Student: Which surface does this antibody Fv cover? Its target is a rhodanese-like domain-containing protein from the Terrabacteria group.

Target sequence: MNRLDYFKARLEANMSPMEYRKAKKEHPENYVLVDVRVGPVTVRKEVLEGATVIPLNELQDRMSELPKEKTIVLYCWDTWCTLASKAAVLLLENGFDAKELYGGLAAWKTLDFPTLGLSEEASSSNGDSGVDCEC

Starting binder: VH: QVQLVQSGAEVKKPGASVKVSCKAFGYNFNNHAIHWVRQAPGQGLEWVGWISPAKDKTNYAQKFQGRVTMTRDTSISTAYMELSRLRSDDTAVYYCARDLFAPKTEQIWGQGTMVTVSS VL: DIQMTQSPSSVSASVGDRVTIACRASESINNFLNWYQQRPGKAPQLLIYAASKLQSGVPSRFSGSGSGTDFTLTINSLQPEDFATYYCQQYYYNGSTFGGGTKLEIK

Tutor: It covers a helix and loop running from Gln60 to Glu69, with Glu29, Asn94 and Phe96 nearby. All structures and outcomes here are computed, not measured. Binder residues carry a VH or VL label and are numbered sequentially along each chain; unlabelled residues are the target's.

Student: What happens with VH p.His35Asn + VL p.Asn31Ser?

Tutor: VH His35 lies against target Glu69 and hydrogen-bonds to it, while VL Asn31 grazes Asp61 and Ser64. Computed binding goes down relative to the start. The mutant has no reliable placement. The shorter asparagine may fail to reach Glu69, but either mutation could be responsible.

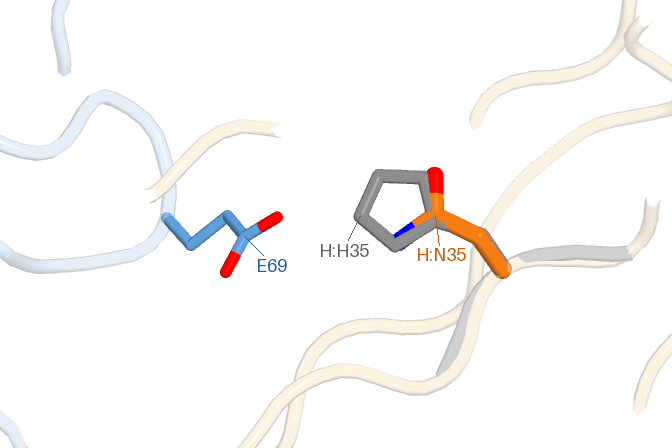
VH p.His35Asn is overlaid on the earlier pose beside target Glu69, with the old side chain gray, the new one orange and the target blue. Dashes in these pictures mark polar contacts in a single prediction; the discussion ignores those that don't recur across predictions.

Student: And VH p.Phe101Thr?

Tutor: VH Phe101, in CDR-H3, rests against Lys68 and Glu69 and hydrogen-bonds to both through its backbone. Computed binding is essentially unchanged, so the start remains the running best. Threonine keeps the Lys68 contacts and bonds to Glu69, although VH Leu100 loses its backbone bond to that glutamate. The ring appears dispensable.

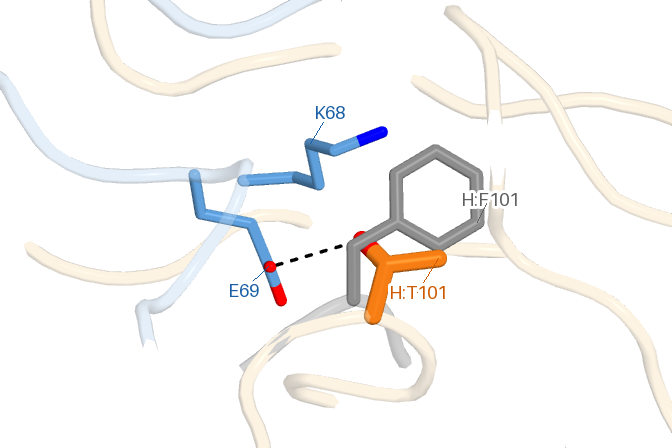
VH p.Phe101Thr is shown with target Lys68 and Glu69.

Student: What about VH p.Lys104Ser + VL p.Phe32Tyr?

Tutor: VH Lys104 only brushes Glu65, whereas VL Phe32, in CDR-L1, nestles among Met63, Ser64, Lys68 and Phe96. The modelled interface deteriorates sharply, and no dependable pose emerges. An added hydroxyl may fit poorly in that largely nonpolar patch, though losing a positive charge near Glu65 could also matter.

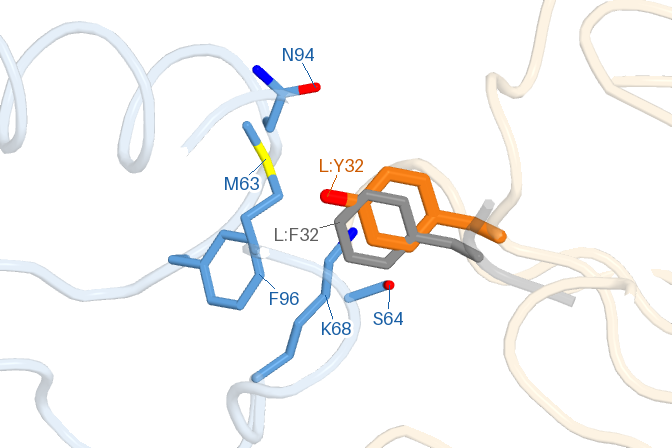
VL p.Phe32Tyr is shown among target Met63, Ser64, Lys68, Asn94 and Phe96.

Student: How does VH p.Ile34Met + VH p.Asp99Arg fare?

Tutor: VH Ile34 has no lasting target contact, and VH Asp99 sits near Glu69, another negative charge. The pair is disfavored by the calculation, and its placement is uncertain. Reversing the charge looks attractive, but arginine may be too bulky or repel nearby Lys70, and methionine could disturb the support for CDR-H1.

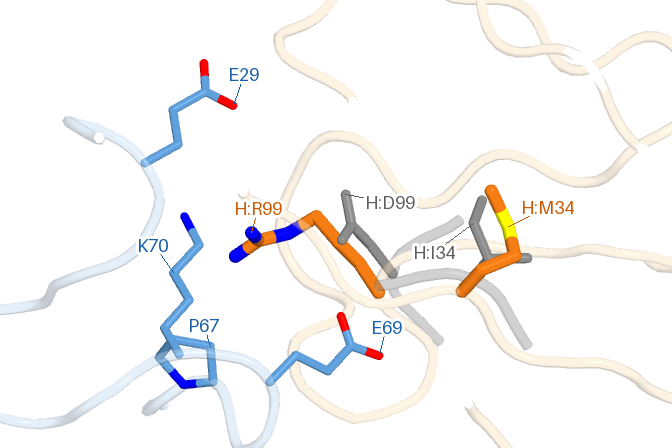
VH p.Asp99Arg + VH p.Ile34Met is overlaid on the earlier pose near target Glu29, Pro67, Glu69 and Lys70.

Student: What does VL p.Phe32Thr do?

Tutor: It removes the ring that meets Met63, Ser64, Lys68 and Phe96. The modelled interaction gets much weaker. The new contacts cannot be assigned with confidence, but a small polar side chain probably leaves much of that patch uncovered.

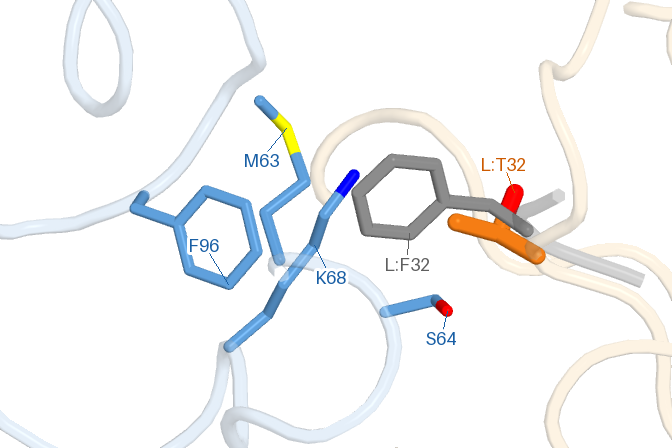
VL p.Phe32Thr is shown with target Met63, Ser64, Lys68 and Phe96.

Student: And VL p.Phe32Leu?

Tutor: The same ring, on the same patch, gives way to an aliphatic side chain. Computed binding goes down, though less than with threonine. The pose is again unsettled. Hydrophobicity seems to help without replacing the broad, flat face of phenylalanine.

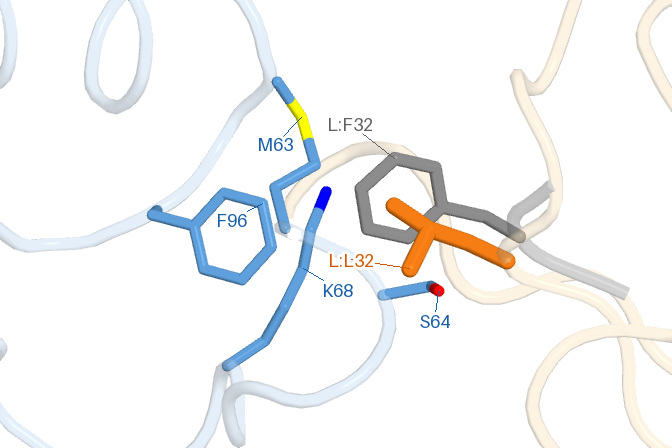
VL p.Phe32Leu is shown with target Met63, Ser64, Lys68 and Phe96.

Student: What comes of VH p.Asn31Arg + VH p.Ala102Leu + VH p.Pro103Lys?

Tutor: VH Asn31 contacts Glu29, VH Ala102 skims Pro67 and Glu69, and VH Pro103 leans on Glu65 and Leu66. This mutant is strongly disfavored by the calculation and has no trustworthy pose. Replacing proline may loosen CDR-H3, but three larger side chains arrive together, so the cause stays open.

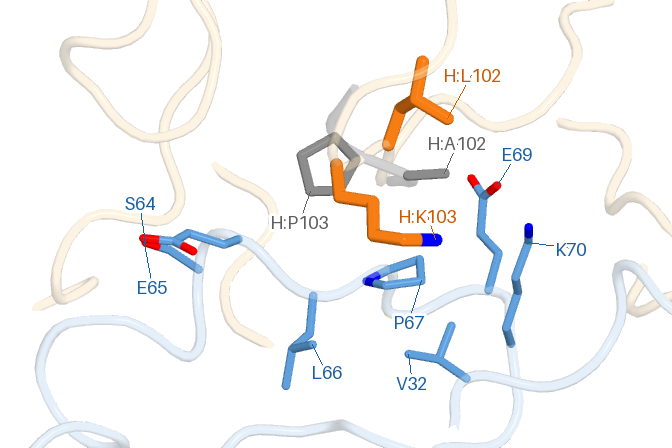
VH p.Pro103Lys + VH p.Ala102Leu is overlaid on the earlier pose near target Glu65, Leu66, Pro67 and Glu69.

Student: How about VH p.His35Ser + VH p.Leu100Asn + VL p.Ala50Leu?

Tutor: The VH His35 side chain and VH Leu100 backbone both bond to Glu69, and VL Ala50 sits against Ser64. Computed binding goes down steeply, with no clear binding geometry. Serine may be too short for Glu69, and leucine may crowd the target helix; neither effect is isolated.

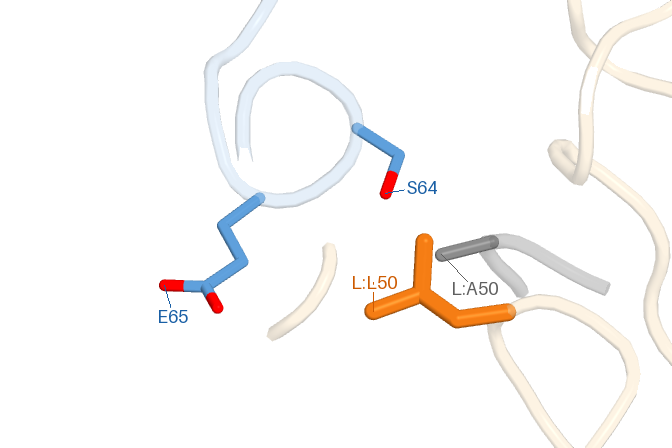
VL p.Ala50Leu is shown beside target Ser64 and Glu65.

Student: And VL p.Tyr91Ser?

Tutor: VL Tyr91, in CDR-L3, bonds to Lys68 through its backbone. The modelled interface deteriorates, leaving the start as the running best. No firm pose results, and the original bond does not explain the loss, since serine has the same backbone. Perhaps the ring braces the surrounding loops.

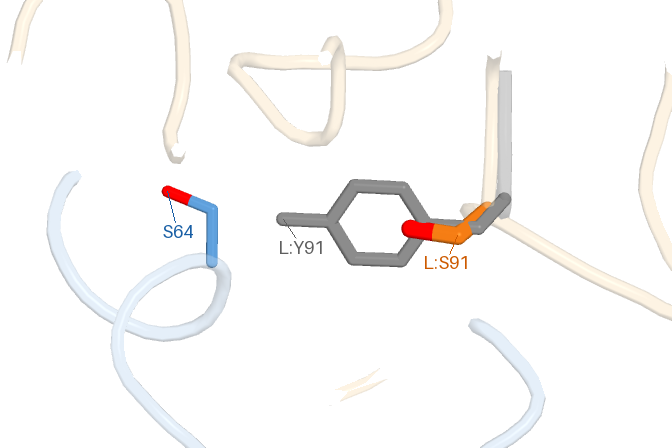
VL p.Tyr91Ser is overlaid on the earlier pose beside target Ser64.

Student: What happens with VH p.Ala102Tyr?

Tutor: VH Ala102 makes only glancing contact with Pro67 and Glu69. Computed binding goes up, and this mutant becomes the running best. Tyrosine lies against target Val32 and Pro67, and its backbone bonds to Lys70. The pose shifts: VH Asn31 trades Glu29 for a backbone bond to Lys70, VL Tyr91 meets Ser64, and Glu69 loses its VH Ala33 contact and VH His35 hydrogen bond. The added nonpolar contact plausibly outweighs those losses in this setting.

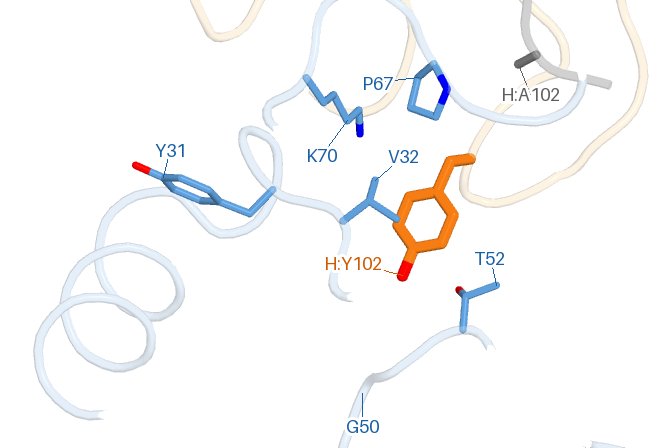
VH p.Ala102Tyr is shown near target Val32, Pro67 and Lys70, with the old binder overlaid on the new pose.

Student: From there, what does VH p.Asn31Asp + VH p.Ala54Lys + VL p.Asn31Lys do?

Tutor: Beforehand, VH Asn31 has its backbone bond to Lys70, VH Ala54 in CDR-H2 touches Glu29, and VL Asn31 bonds to Ser64 and the Asp61 backbone. The modelled interface improves, and all three mutations carry forward.

VH Asp31 keeps the Lys70 bond and adds hydrogen bonds to His27 and the Glu29 backbone. VH Lys54 touches Asn30, bonds to Thr71 and forms a salt bridge with Asp97, while VL Lys31 retains only faint contact. The pose shifts again, bringing VH His32 against Glu29 and restoring the VH Ala33 and VH His35 interactions with Glu69. The new polar network probably helps, but no single mutation can take the credit.

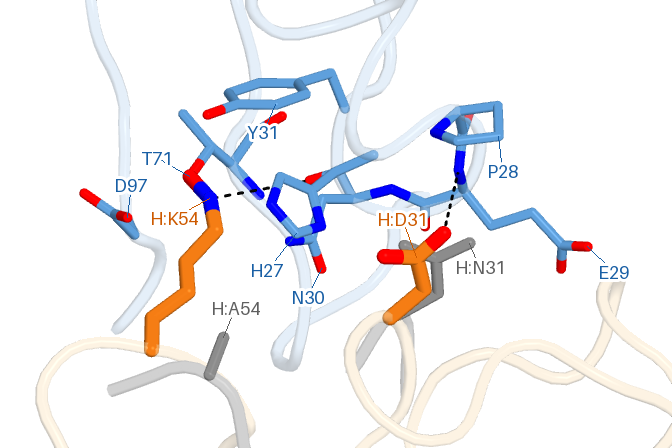
VH p.Asn31Asp + VH p.Ala54Lys is shown near target His27, Glu29, Asn30, Thr71 and Asp97, with the old binder overlaid on the new pose.

Student: What about VH p.Tyr102Ala in this background?

Tutor: VH Tyr102 now contacts Val32, Pro67 and Lys70, with a backbone bond to Glu69. The modelled interaction gets stronger, so alanine returns to the running best. It rests against Glu69, and VH Pro103 gains contact with Leu66. The contacts alone do not explain the reversal; possibly the ring suits the earlier arrangement but hinders the fit once the new polar network forms.

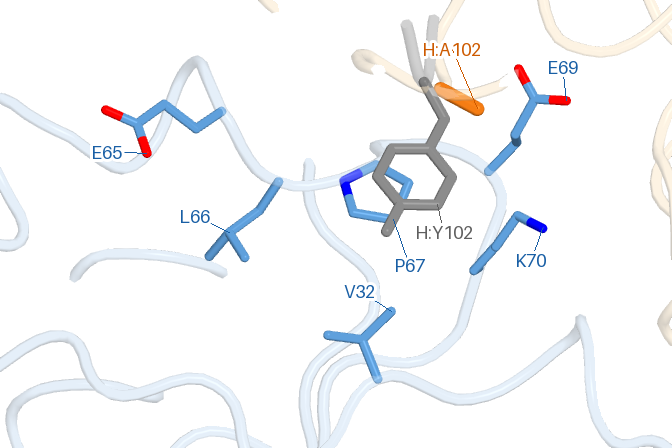
VH p.Tyr102Ala is shown with target Val32, Leu66, Pro67, Glu69 and Lys70.

Student: How does VH p.Asn30Pro + VL p.Phe32Glu + VL p.Tyr91Glu fare?

Tutor: VH Asn30 grazes His27, VL Phe32 covers the patch around Met63 and Phe96, and VL Tyr91 bonds to the Ser64 backbone. Computed binding goes down sharply, and the mutant cannot be placed reliably. Burying two carboxylates where aromatic rings sat is probably costly, and proline might also distort CDR-H1.

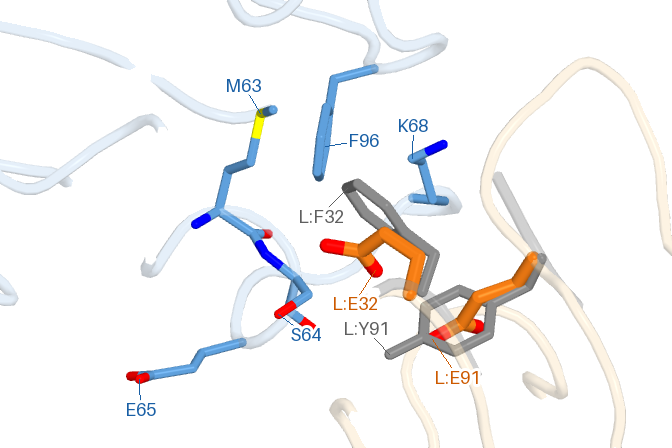
VL p.Phe32Glu + VL p.Tyr91Glu is overlaid on the earlier pose near target Met63, Ser64, Glu65, Lys68 and Phe96.

Student: And VH p.Ala102Gly + VL p.Tyr93Gly?

Tutor: VH Ala102 touches Glu69, and VL Tyr93 lies against Asn94. The pair is favored by the calculation and joins the running best. VH Gly102 only skims Ser64 through Pro67, while the VL Gly93 backbone bonds to Lys68. Elsewhere, VH His32 bonds to Lys70, VH Lys104 meets Pro67 and VL Lys53 meets Glu65, as VH Pro103 leaves Glu65 and Leu66. Glycine's flexibility may let one or both loops settle more comfortably.

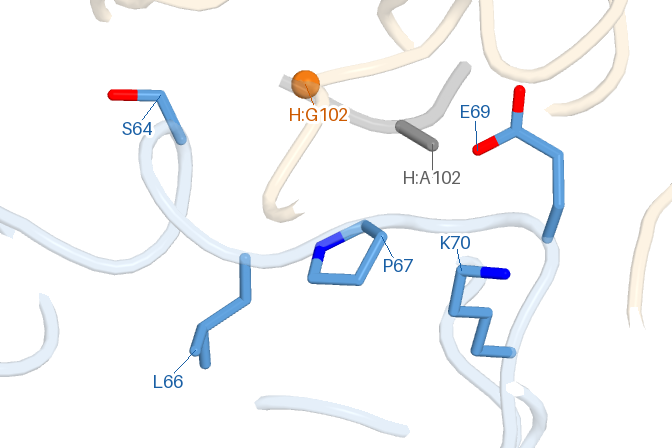
VH p.Ala102Gly is shown with target Ser64, Leu66, Pro67, Glu69 and Lys70.

Student: What comes of VH p.Asp31Asn + VH p.Lys54Ser?

Tutor: VH Asp31 engages His27, Glu29, Asn30 and Lys70. VH Lys54 bonds to Thr71 and the Lys70 backbone and pairs with Asp97. The modelled interaction gets far weaker. VH Asn31 bonds to His27 and Asn30, but VH Ser54 has no stable contact, and Lys70 also loses its bonds to VH positions 31 and 32 and its salt bridge with VH Asp99. The network around Lys70 seems to unravel, though each mutation's share is unknown.

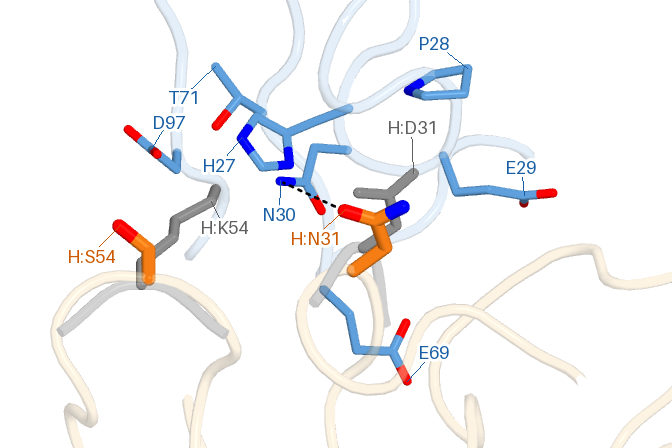
VH p.Asp31Asn + VH p.Lys54Ser is shown with target His27, Glu29, Asn30, Thr71 and Asp97.

Student: What does VH p.Lys54Arg do?

Tutor: It replaces the lysine that reaches Lys70, Thr71 and Asp97. Computed binding holds about level, and the running best keeps lysine. Arginine merely brushes Asn30, so the contacts do not account for the tie. Positive charge in this area may matter more than any particular bond.

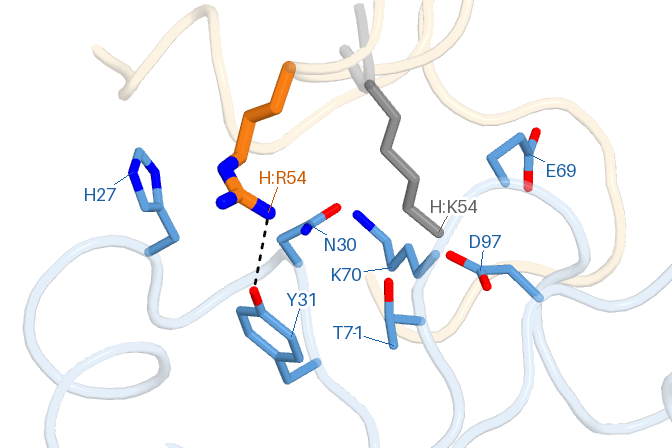
VH p.Lys54Arg is shown with target Asn30, Lys70, Thr71 and Asp97.

Student: Which design ranks highest overall?

Tutor: The one carrying VH p.Asn31Asp + VH p.Ala54Lys + VH p.Ala102Gly + VL p.Asn31Lys + VL p.Tyr93Gly. Its computed binding is far above that of the start, and its interface is confidently predicted.

Its sequence is: VH: QVQLVQSGAEVKKPGASVKVSCKAFGYNFNDHAIHWVRQAPGQGLEWVGWISPKKDKTNYAQKFQGRVTMTRDTSISTAYMELSRLRSDDTAVYYCARDLFGPKTEQIWGQGTMVTVSS VL: DIQMTQSPSSVSASVGDRVTIACRASESINKFLNWYQQRPGKAPQLLIYAASKLQSGVPSRFSGSGSGTDFTLTINSLQPEDFATYYCQQYYGNGSTFGGGTKLEIK

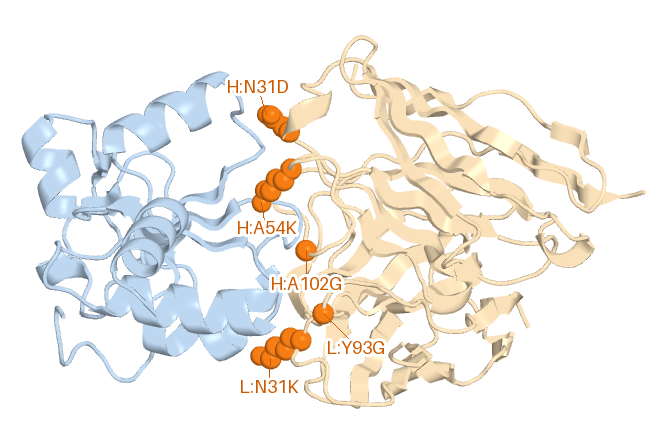
The whole final complex is shown with the target pale blue, the binder pale orange and the side chains that differ from the start as orange spheres.

Student: So what does this target want from a binder?

Tutor: The predictions favor a polar grip on the target loop from Lys68 to Lys70. Backbone bonds from VH Leu100, VH Phe101, VL Tyr91 and VL Gly93 hold it, VH His35 bonds to Glu69, and VH His32 and VH Asp99 engage Lys70. Alongside, they favor aspartate at VH 31 together with lysine or arginine at VH 54.

They also favor phenylalanine at VL 32, against Met63 and Phe96, and tyrosine at VL 91. VH 101 tolerates threonine in the starting design. VH 102 depends on context: tyrosine ranks above alanine at first, but with the polar network in place alanine is preferred, and glycine paired with VL Gly93 ranks higher still.

The predictions argue against smaller or polar replacements for VL Phe32 and against removing the ring of VL Tyr91. More tentatively, since the evidence comes from combined mutations, they disfavor shortening VH His35, putting arginine at VH 99, and removing the charges at VH 31 and VH 54 together.